The target is a DUF465 domain-containing protein, or possibly one domain of it: MPDQDQADIRLTLARLRQEHEDYDAAINAMIQTSCDALRIQRMKKKKLAVKDKMTQIEDQVIPDIIA

The starting binder is a nanobody: QVQLQESGGGLVQAGGSLRLSCAASGGTLLLRAMAWFRQAPGKAREFAAGIELLDGDTDYEDSVKGRFTISRDNAKNTMYLQMNSLKPEDTAVYYCAAALLSLIPGLSDEKSYSYWGKGTQVTVSS

Backbone model:
Amino acid sequence: MPDQDQADIRLTLARLRQEHEDYDAAINAMIQTSCDALRIQRMKKKKLAVKDKMTQIEDQVIPDIIA
Amino acid sequence: QVQLQESGGGLVQAGGSLRLSCAASGGTLLLRAMAWFRQAPGKAREFAAGIELLDGDTDYEDSVKGRFTISRDNAKNTMYLQMNSLKPEDTAVYYCAAALLSLIPGLSDEKSYSYWGKGTQVTVSS
Repeated sequence: MPDQDQADIRLTLARLRQEHEDYDAAINAMIQTSCDALRIQRMKKKKLAVKDKMTQIEDQVIPDIIA
Repeated sequence: QVQLQESGGGLVQAGGSLRLSCAASGGTLLLRAMAWFRQAPGKAREFAAGIELLDGDTDYEDSVKGRFTISRDNAKNTMYLQMNSLKPEDTAVYYCAAALLSLIPGLSDEKSYSYWGKGTQVTVSS
């Protein structure tokens, strides 16, 4: 695979990690403000979906262990 | 690159049904969302239905809600639009569109979509 494909994969992973963290922070805020339990559960489902996709894409990363 | 191929368009009488298909190929692992947009003669292209590929959430334009159902086949890179109770105002060219994972969520925003099919004609006679 071209080096550009690996750069795109790594960029996509970085953005998904940020999105996962954002969902986590939003869920914590919703809990602290006693938001509706069904809405909290929907957000937890979205967070899980992002994590599952990250796992799938992580299998495509070629480690750059030696420079 | 991602390539999108629509099929299933045609001529149908009002009240009838059609099922559109959009087959995606290429770099489909990195897709975030797919959608159907439509363009009636003399009008701007507008959102009809969309699906978020990560969690399956859907969104619909108000005039098609309850009549159109967007779905995808988990085993295939294919999105479907089931169109029931068709009306003459549904007459349009229907375009399949796809968005990358790196895009901000927003199923109805045409600017979110990087890949587009050539379109399939749907004609609903009165």

The site is helical, with the target's hydrophobic Leu11, Leu16, Val50 and Ile57 lying among its charged Arg15, Glu19, Lys46 and Lys53. Numbering runs sequentially along each chain, not by an antibody scheme. Every structure and binding effect here is a model's presumably reasonable guess, not a measurement.

## Round 1: L54I

Binder Leu54, in CDR2, rests against target Val50 and Lys53. Does predicted binding drop with L54I?

No, it holds steady, and the starting design stays. Ile54 keeps both partners and adds target Ala49, so either hydrophobic shape seems to fit.

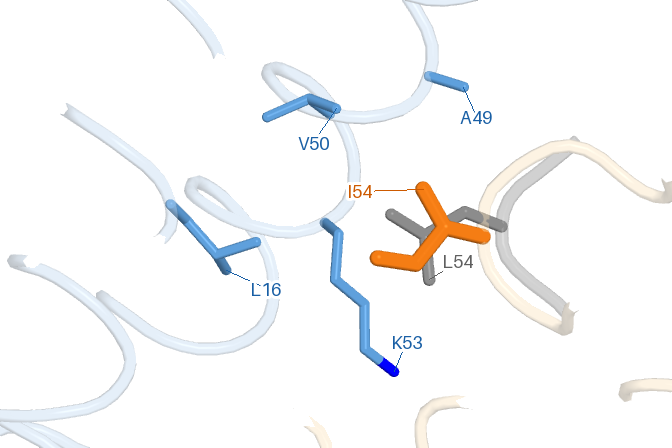
L54I with target Leu16, Ala49, Val50 and Lys53; close-ups show old side chains gray, new ones orange and target residues blue. These views use one predicted model apiece and draw its polar contacts as dashes; the text goes by what most predictions agree on, which may be fewer bonds.

## Round 2: L54I/D55I/L101V/S102T

Beside Leu54, binder Asp55 forms a salt bridge with target Lys46. In CDR3, Leu101 touches target Thr12, Leu16 and Lys53, and Ser102 meets target Arg15. Does L54I/D55I/L101V/S102T help or hurt?

It helps, by prediction, and becomes the running best. Ile54 again adds target Ala49, Ile55 lies against target Tyr23 and Lys46, and Val101 keeps target Thr12 and Leu16. Thr102 reaches target Leu11 and Thr12, with a backbone hydrogen bond to Arg15. Added nonpolar contact may outweigh the lost bridge, though no single replacement can take the credit.

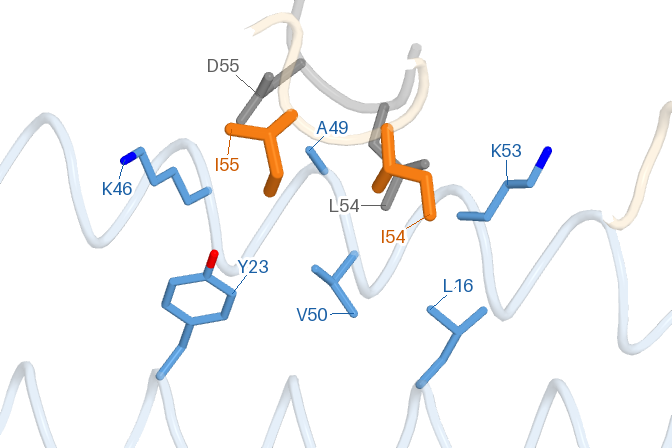
L54I/D55I with target Tyr23, Lys46, Ala49, Val50 and Lys53.

## Round 3: I54E/I104R

Binder Ile54 covers target Ala49, Val50 and Lys53, while Ile104 grazes target Arg15. How would you rate I54E/I104R?

Very harmful, the prediction says, and the binder can no longer be placed reliably. Burying glutamate on a nonpolar patch could be costly, as could bringing arginine near target Arg15.

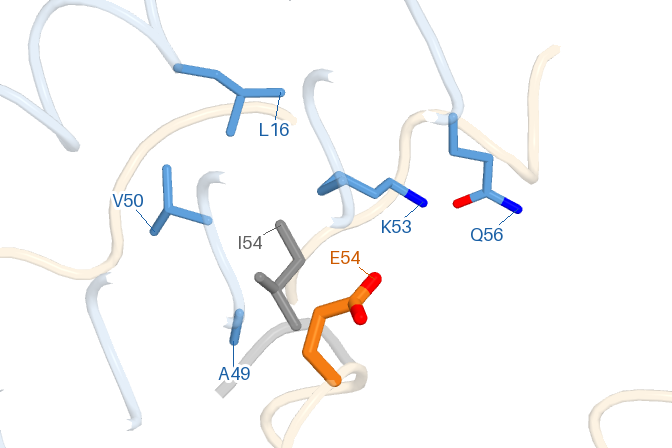
I54E with target Ala49, Val50 and Lys53.

## Round 4: L30F/I54T

Binder Leu30, in CDR1, nestles among target Asp8, Ile9, Thr12 and Ile57, and Ile54 covers the patch around target Val50. Would L30F/I54T outcompete the running best?

No, it is expected to lose badly, and its placement is uncertain. Phenylalanine may be too bulky, or threonine too small and polar.

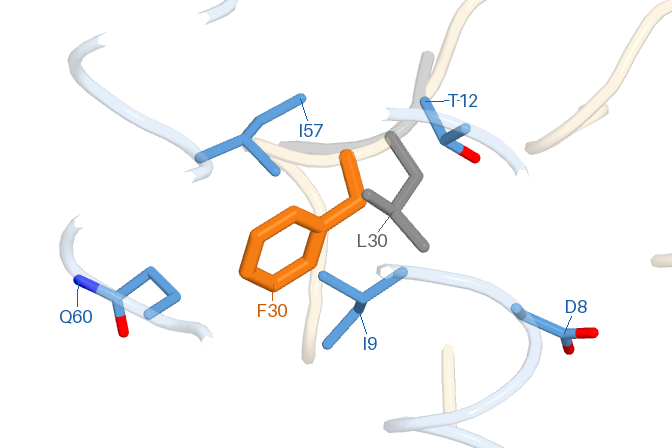
L30F with target Asp8, Ile9, Thr12 and Ile57.

## Round 5: L30G/I55D/V101L/G106S

Binder Leu30 and Val101 share target Thr12, Ile55 touches target Tyr23 and Lys46, and Gly106 has no lasting partner. Does binding drop with L30G/I55D/V101L/G106S?

Yes, the predicted drop is steep, with no dependable structure. Asp55 and Leu101 are both accommodated in the starting design, so suspicion falls on Gly30, which removes a whole hydrophobic side chain, though its effect is not isolated.

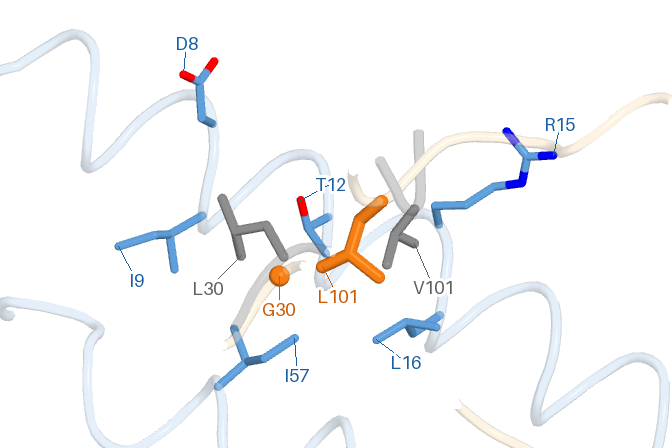
V101L/L30G laid onto the earlier design's pose, with target Ile9, Thr12, Leu16 and Ile57.

## Round 6: L103R/S108R

In the binder's CDR3, Leu103 only brushes target Arg15, and Ser108 makes no persistent contact. Does L103R/S108R help or hurt?

It helps predicted binding, and both replacements carry forward. Neither arginine settles against the target, so the contacts do not explain the gain.

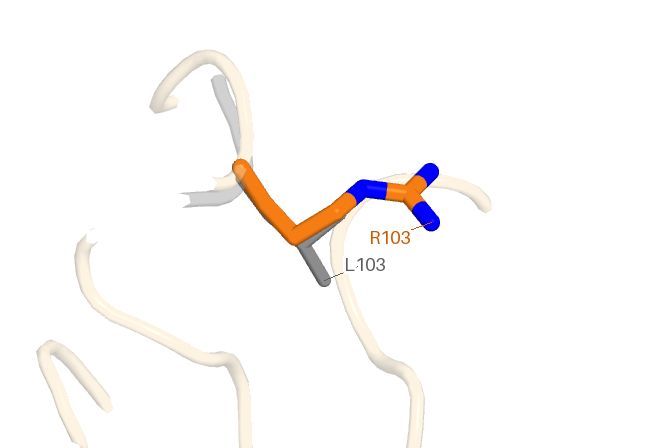
L103R, with no target residue near enough to draw.

## Round 7: E52D

Binder Glu52, in CDR2, has no regular partner on the target. How would you rate E52D, which shortens the side chain but keeps its charge?

Beneficial, most likely: it is computed to bind better and joins the running best. Asp52 also lacks a partner, and binder Thr102 loses touch with target Thr12, leaving the improvement unexplained.

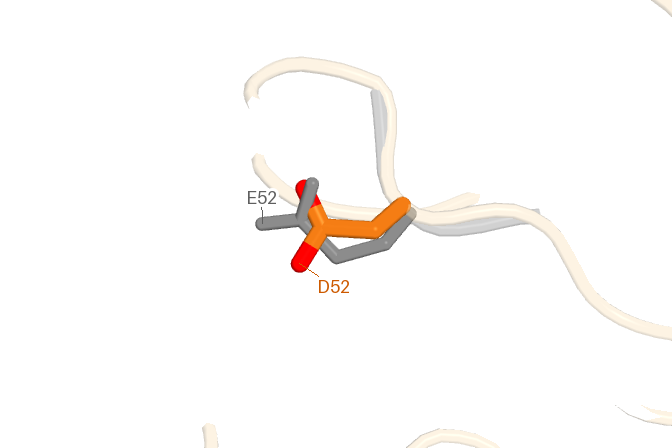
E52D, with no target residue within drawing range.

## Round 8: L29F/L30Y/I54L/I55F

Binder Leu29 lies along target Gln56, Ile57 and Gln60, with a backbone hydrogen bond to Lys53. Leu30 sits by target Asp8 and Ile9, Ile54 now on target Val50 and Lys53, and Ile55 on target Lys46. Would L29F/L30Y/I54L/I55F outcompete the running best?

No, it is predicted to fall far behind. Phe29 loses target Gln56, and Tyr30 trades target Asp8 for Gln60. Leu54 and Phe55 reach target Ala49, but binder Val101 and Thr102 lose their packing. The rings may prop CDR3 away from the surface.

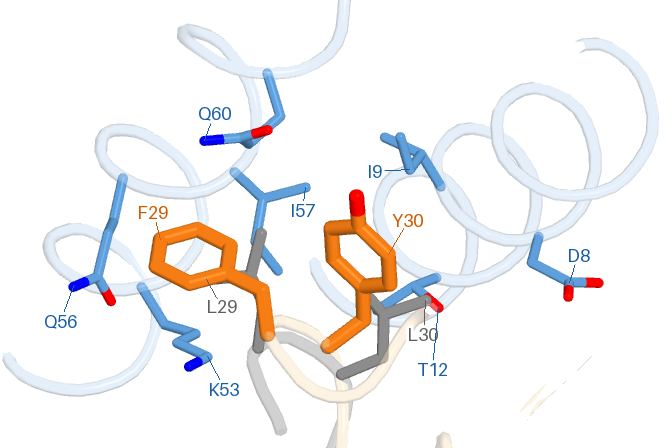
L30Y/L29F with target Ile9, Thr12, Gln56, Ile57 and Gln60.

## Round 9: D57E

Binder Asp57, in CDR2, forms a salt bridge with target Lys46. Does binding drop with D57E?

No, it holds about level in the model, and Asp57 stays. Glu57 makes the same bridge, perhaps because the flexible lysine accommodates either length.

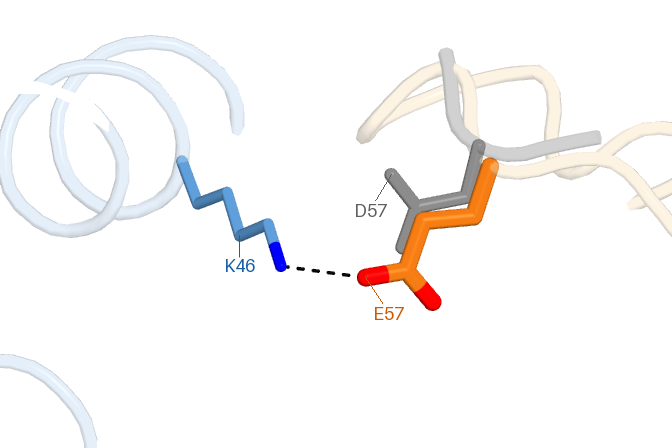
D57E with target Lys46.

## Round 10: L30S/I55L/V101T/T102S

Binder Leu30 touches target Ile9 and Ile57, among others; Ile55 meets target Lys46, Val101 target Thr12 and Leu16, and Thr102 target Leu11 and Arg15. Does L30S/I55L/V101T/T102S help or hurt?

It hurts predicted binding greatly. Leu55 and Thr101 keep their positions' partners, but Ser30 swaps packing for hydrogen bonds to target Gln4 and Thr12, and Ser102 merely leans on target Arg15. Binder Leu29 loses target Ile57, and binder Asp57 its salt bridge. The new hydrogen bonds apparently cannot repay these losses.

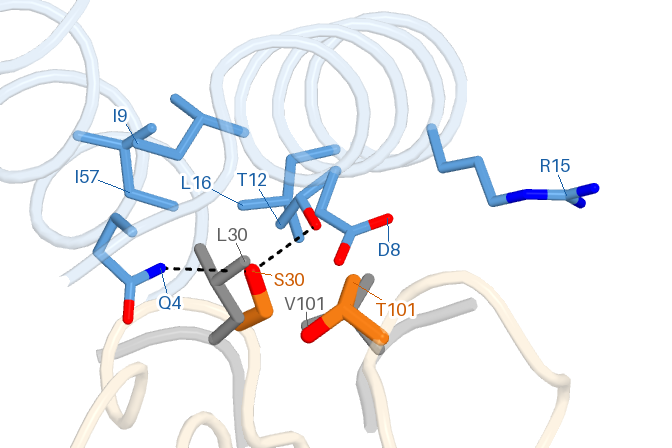
L30S/V101T with target Gln4, Ile9, Thr12, Leu16 and Ile57.

## Round 11: I54D

Binder Ile54 presses against target Val50 and Lys53. How would you rate I54D?

Severely harmful to modelled binding, with no trustworthy placement. Here one replacement is responsible. Despite the lysine's positive charge, this spot probably offers mostly its carbon stem and the valine, poor surroundings for an acid.

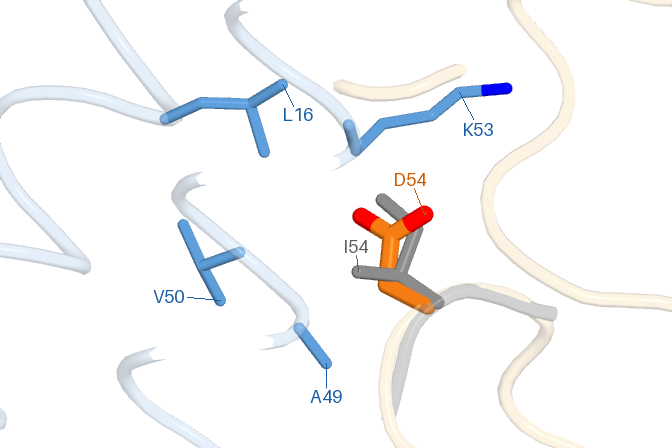
I54D laid onto the earlier design's pose, with target Ala49, Val50 and Lys53.

## Round 12: I54L/I55D/V101E/L107F

Binder Ile54 and Ile55 span target Lys46, Val50 and Lys53; Val101 touches target Thr12 and Leu16, and Leu107 has no stable contact. Would I54L/I55D/V101E/L107F outcompete the running best?

No, the model has it losing heavily. Leu54 still packs, Asp55 bridges to target Lys46, and Phe107 stays unengaged. However, Glu101 lands near target Glu19, and binder Thr102 loses its hydrogen bond. Repulsion between the glutamates plausibly contributes.

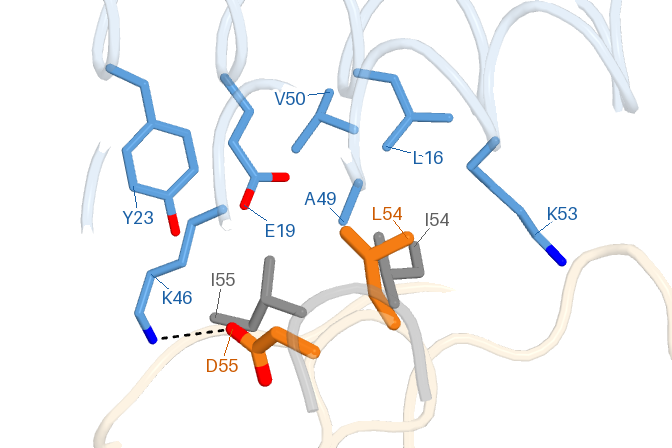
I54L/I55D with target Tyr23, Lys46, Val50 and Lys53.

## Round 13: L29K/V101M

Binder Leu29 covers target Gln56, Ile57 and Gln60, while Val101 sits on target Thr12 and Leu16. Does binding drop with L29K/V101M?

Yes, it is expected to drop sharply. Lys29 retains only the backbone hydrogen bond to target Lys53, and binder Leu30 loses target Asp8. Met101 additionally reaches target Lys53 and Ile57, which may crowd the site or simply fail to offset CDR1's lost packing.

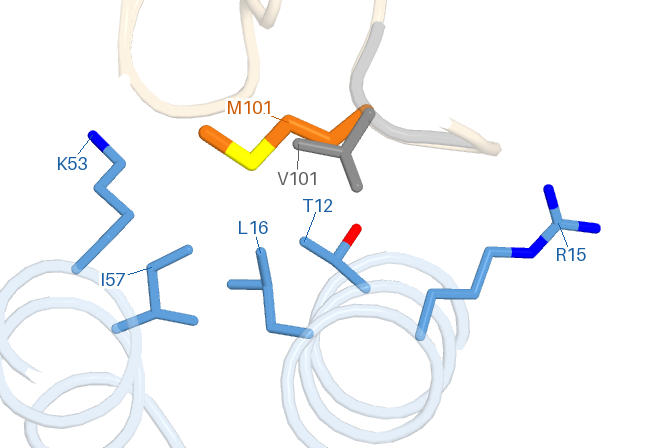
V101M with target Thr12, Leu16, Lys53 and Ile57.

## Round 14: I55D/V101S/T102N/G106L

Binder Ile55 meets target Lys46, Val101 and Thr102 cover target Leu11, Thr12, Arg15 and Leu16, and Gly106 has no consistent contact. Does I55D/V101S/T102N/G106L help or hurt?

It hurts badly, by prediction. Asp55 regains its salt bridge, but Ser101 keeps only target Thr12, Asn102 just skims target Arg15, and Leu106 finds no partner. Lost nonpolar contact is the likely cost.

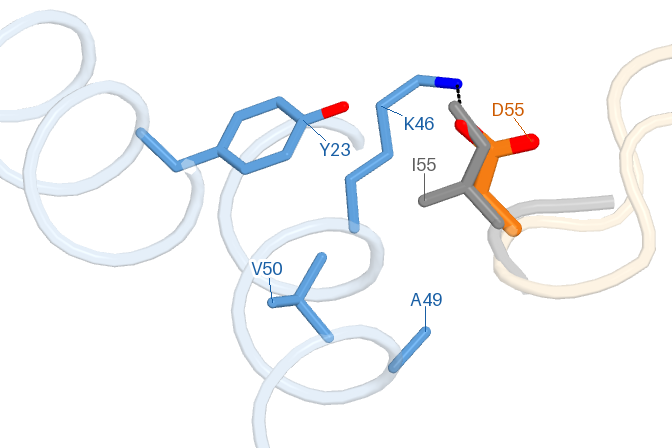
I55D with target Tyr23, Lys46, Ala49 and Val50.

## Round 15: I55S

Binder Ile55 leans on target Lys46. How would you rate I55S?

Very harmful to computed binding. Ser55 scarcely reaches the lysine, suggesting that isoleucine's nonpolar bulk against that long side chain matters.

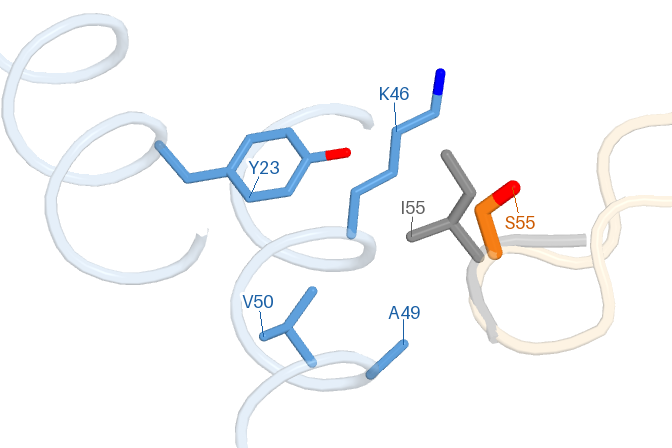
I55S with target Tyr23, Lys46, Ala49 and Val50.

## Round 16: L30D/I55F

Binder Leu30 fits among target Asp8, Ile9, Thr12 and Ile57, with Ile55 against target Lys46. Would L30D/I55F outcompete the running best?

No, it is predicted to lose by a wide margin, and no convincing complex emerges. Asp30 would bring charge beside two isoleucines and another aspartate, a plausible penalty, although Phe55 may contribute.

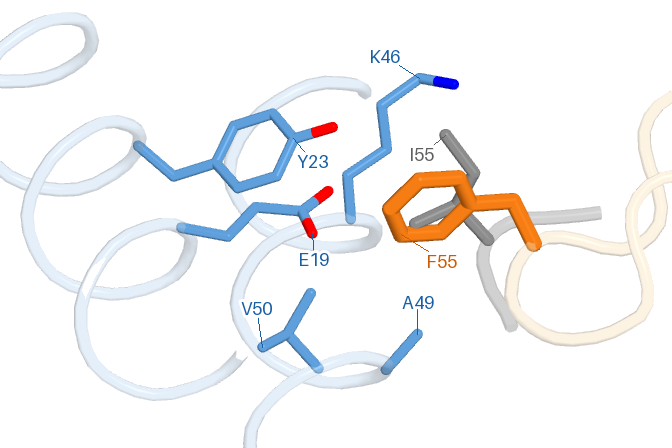
I55F with target Glu19, Tyr23, Lys46 and Val50.

## The resulting design

The best design carries E52D/L54I/D55I/L101V/S102T/L103R/S108R and is predicted to bind far better than the start, with a confidently modelled interface: QVQLQESGGGLVQAGGSLRLSCAASGGTLLLRAMAWFRQAPGKAREFAAGIDLIIGDTDYEDSVKGRFTISRDNAKNTMYLQMNSLKPEDTAVYYCAAALVTRIPGLRDEKSYSYWGKGTQVTVSS

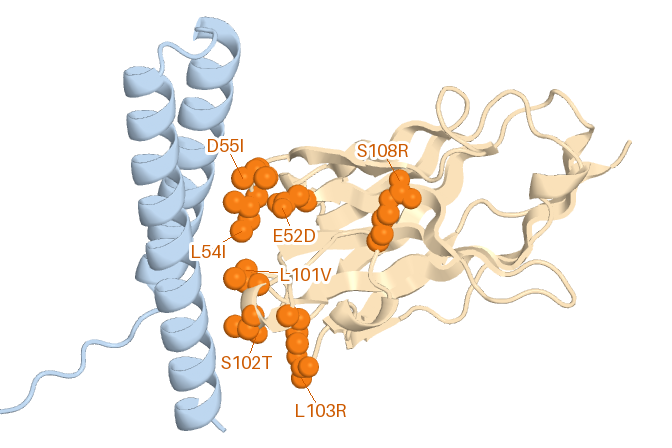
The final complex, with the target pale blue, the binder pale orange and side chains that differ from the start as orange spheres.

So what does this target want? The predictions favor medium-sized, mostly nonpolar side chains on all three binder loops. In CDR1, Leu29 and Leu30 gather around target Ile57. In CDR2, isoleucine or leucine at 54 covers target Val50 and Lys53, and Ile55 lies along target Lys46. In CDR3, compact Val101 meets target Thr12 and Leu16, while Thr102 engages target Leu11 and Arg15.

The favored design also pairs binder Arg32 with target Glu19, and either acid at binder position 57 with target Lys46. Binder Asp52 and the Arg103/Arg108 pair are favored for reasons the contacts leave open.

The predictions argue most directly against aspartate at binder position 54 and serine at 55. On the weaker evidence of combined replacements, they also discourage aromatic rings at 29, 30 and 55, charge at 29, 30 and 101, and tiny or polar residues at 30 and 101.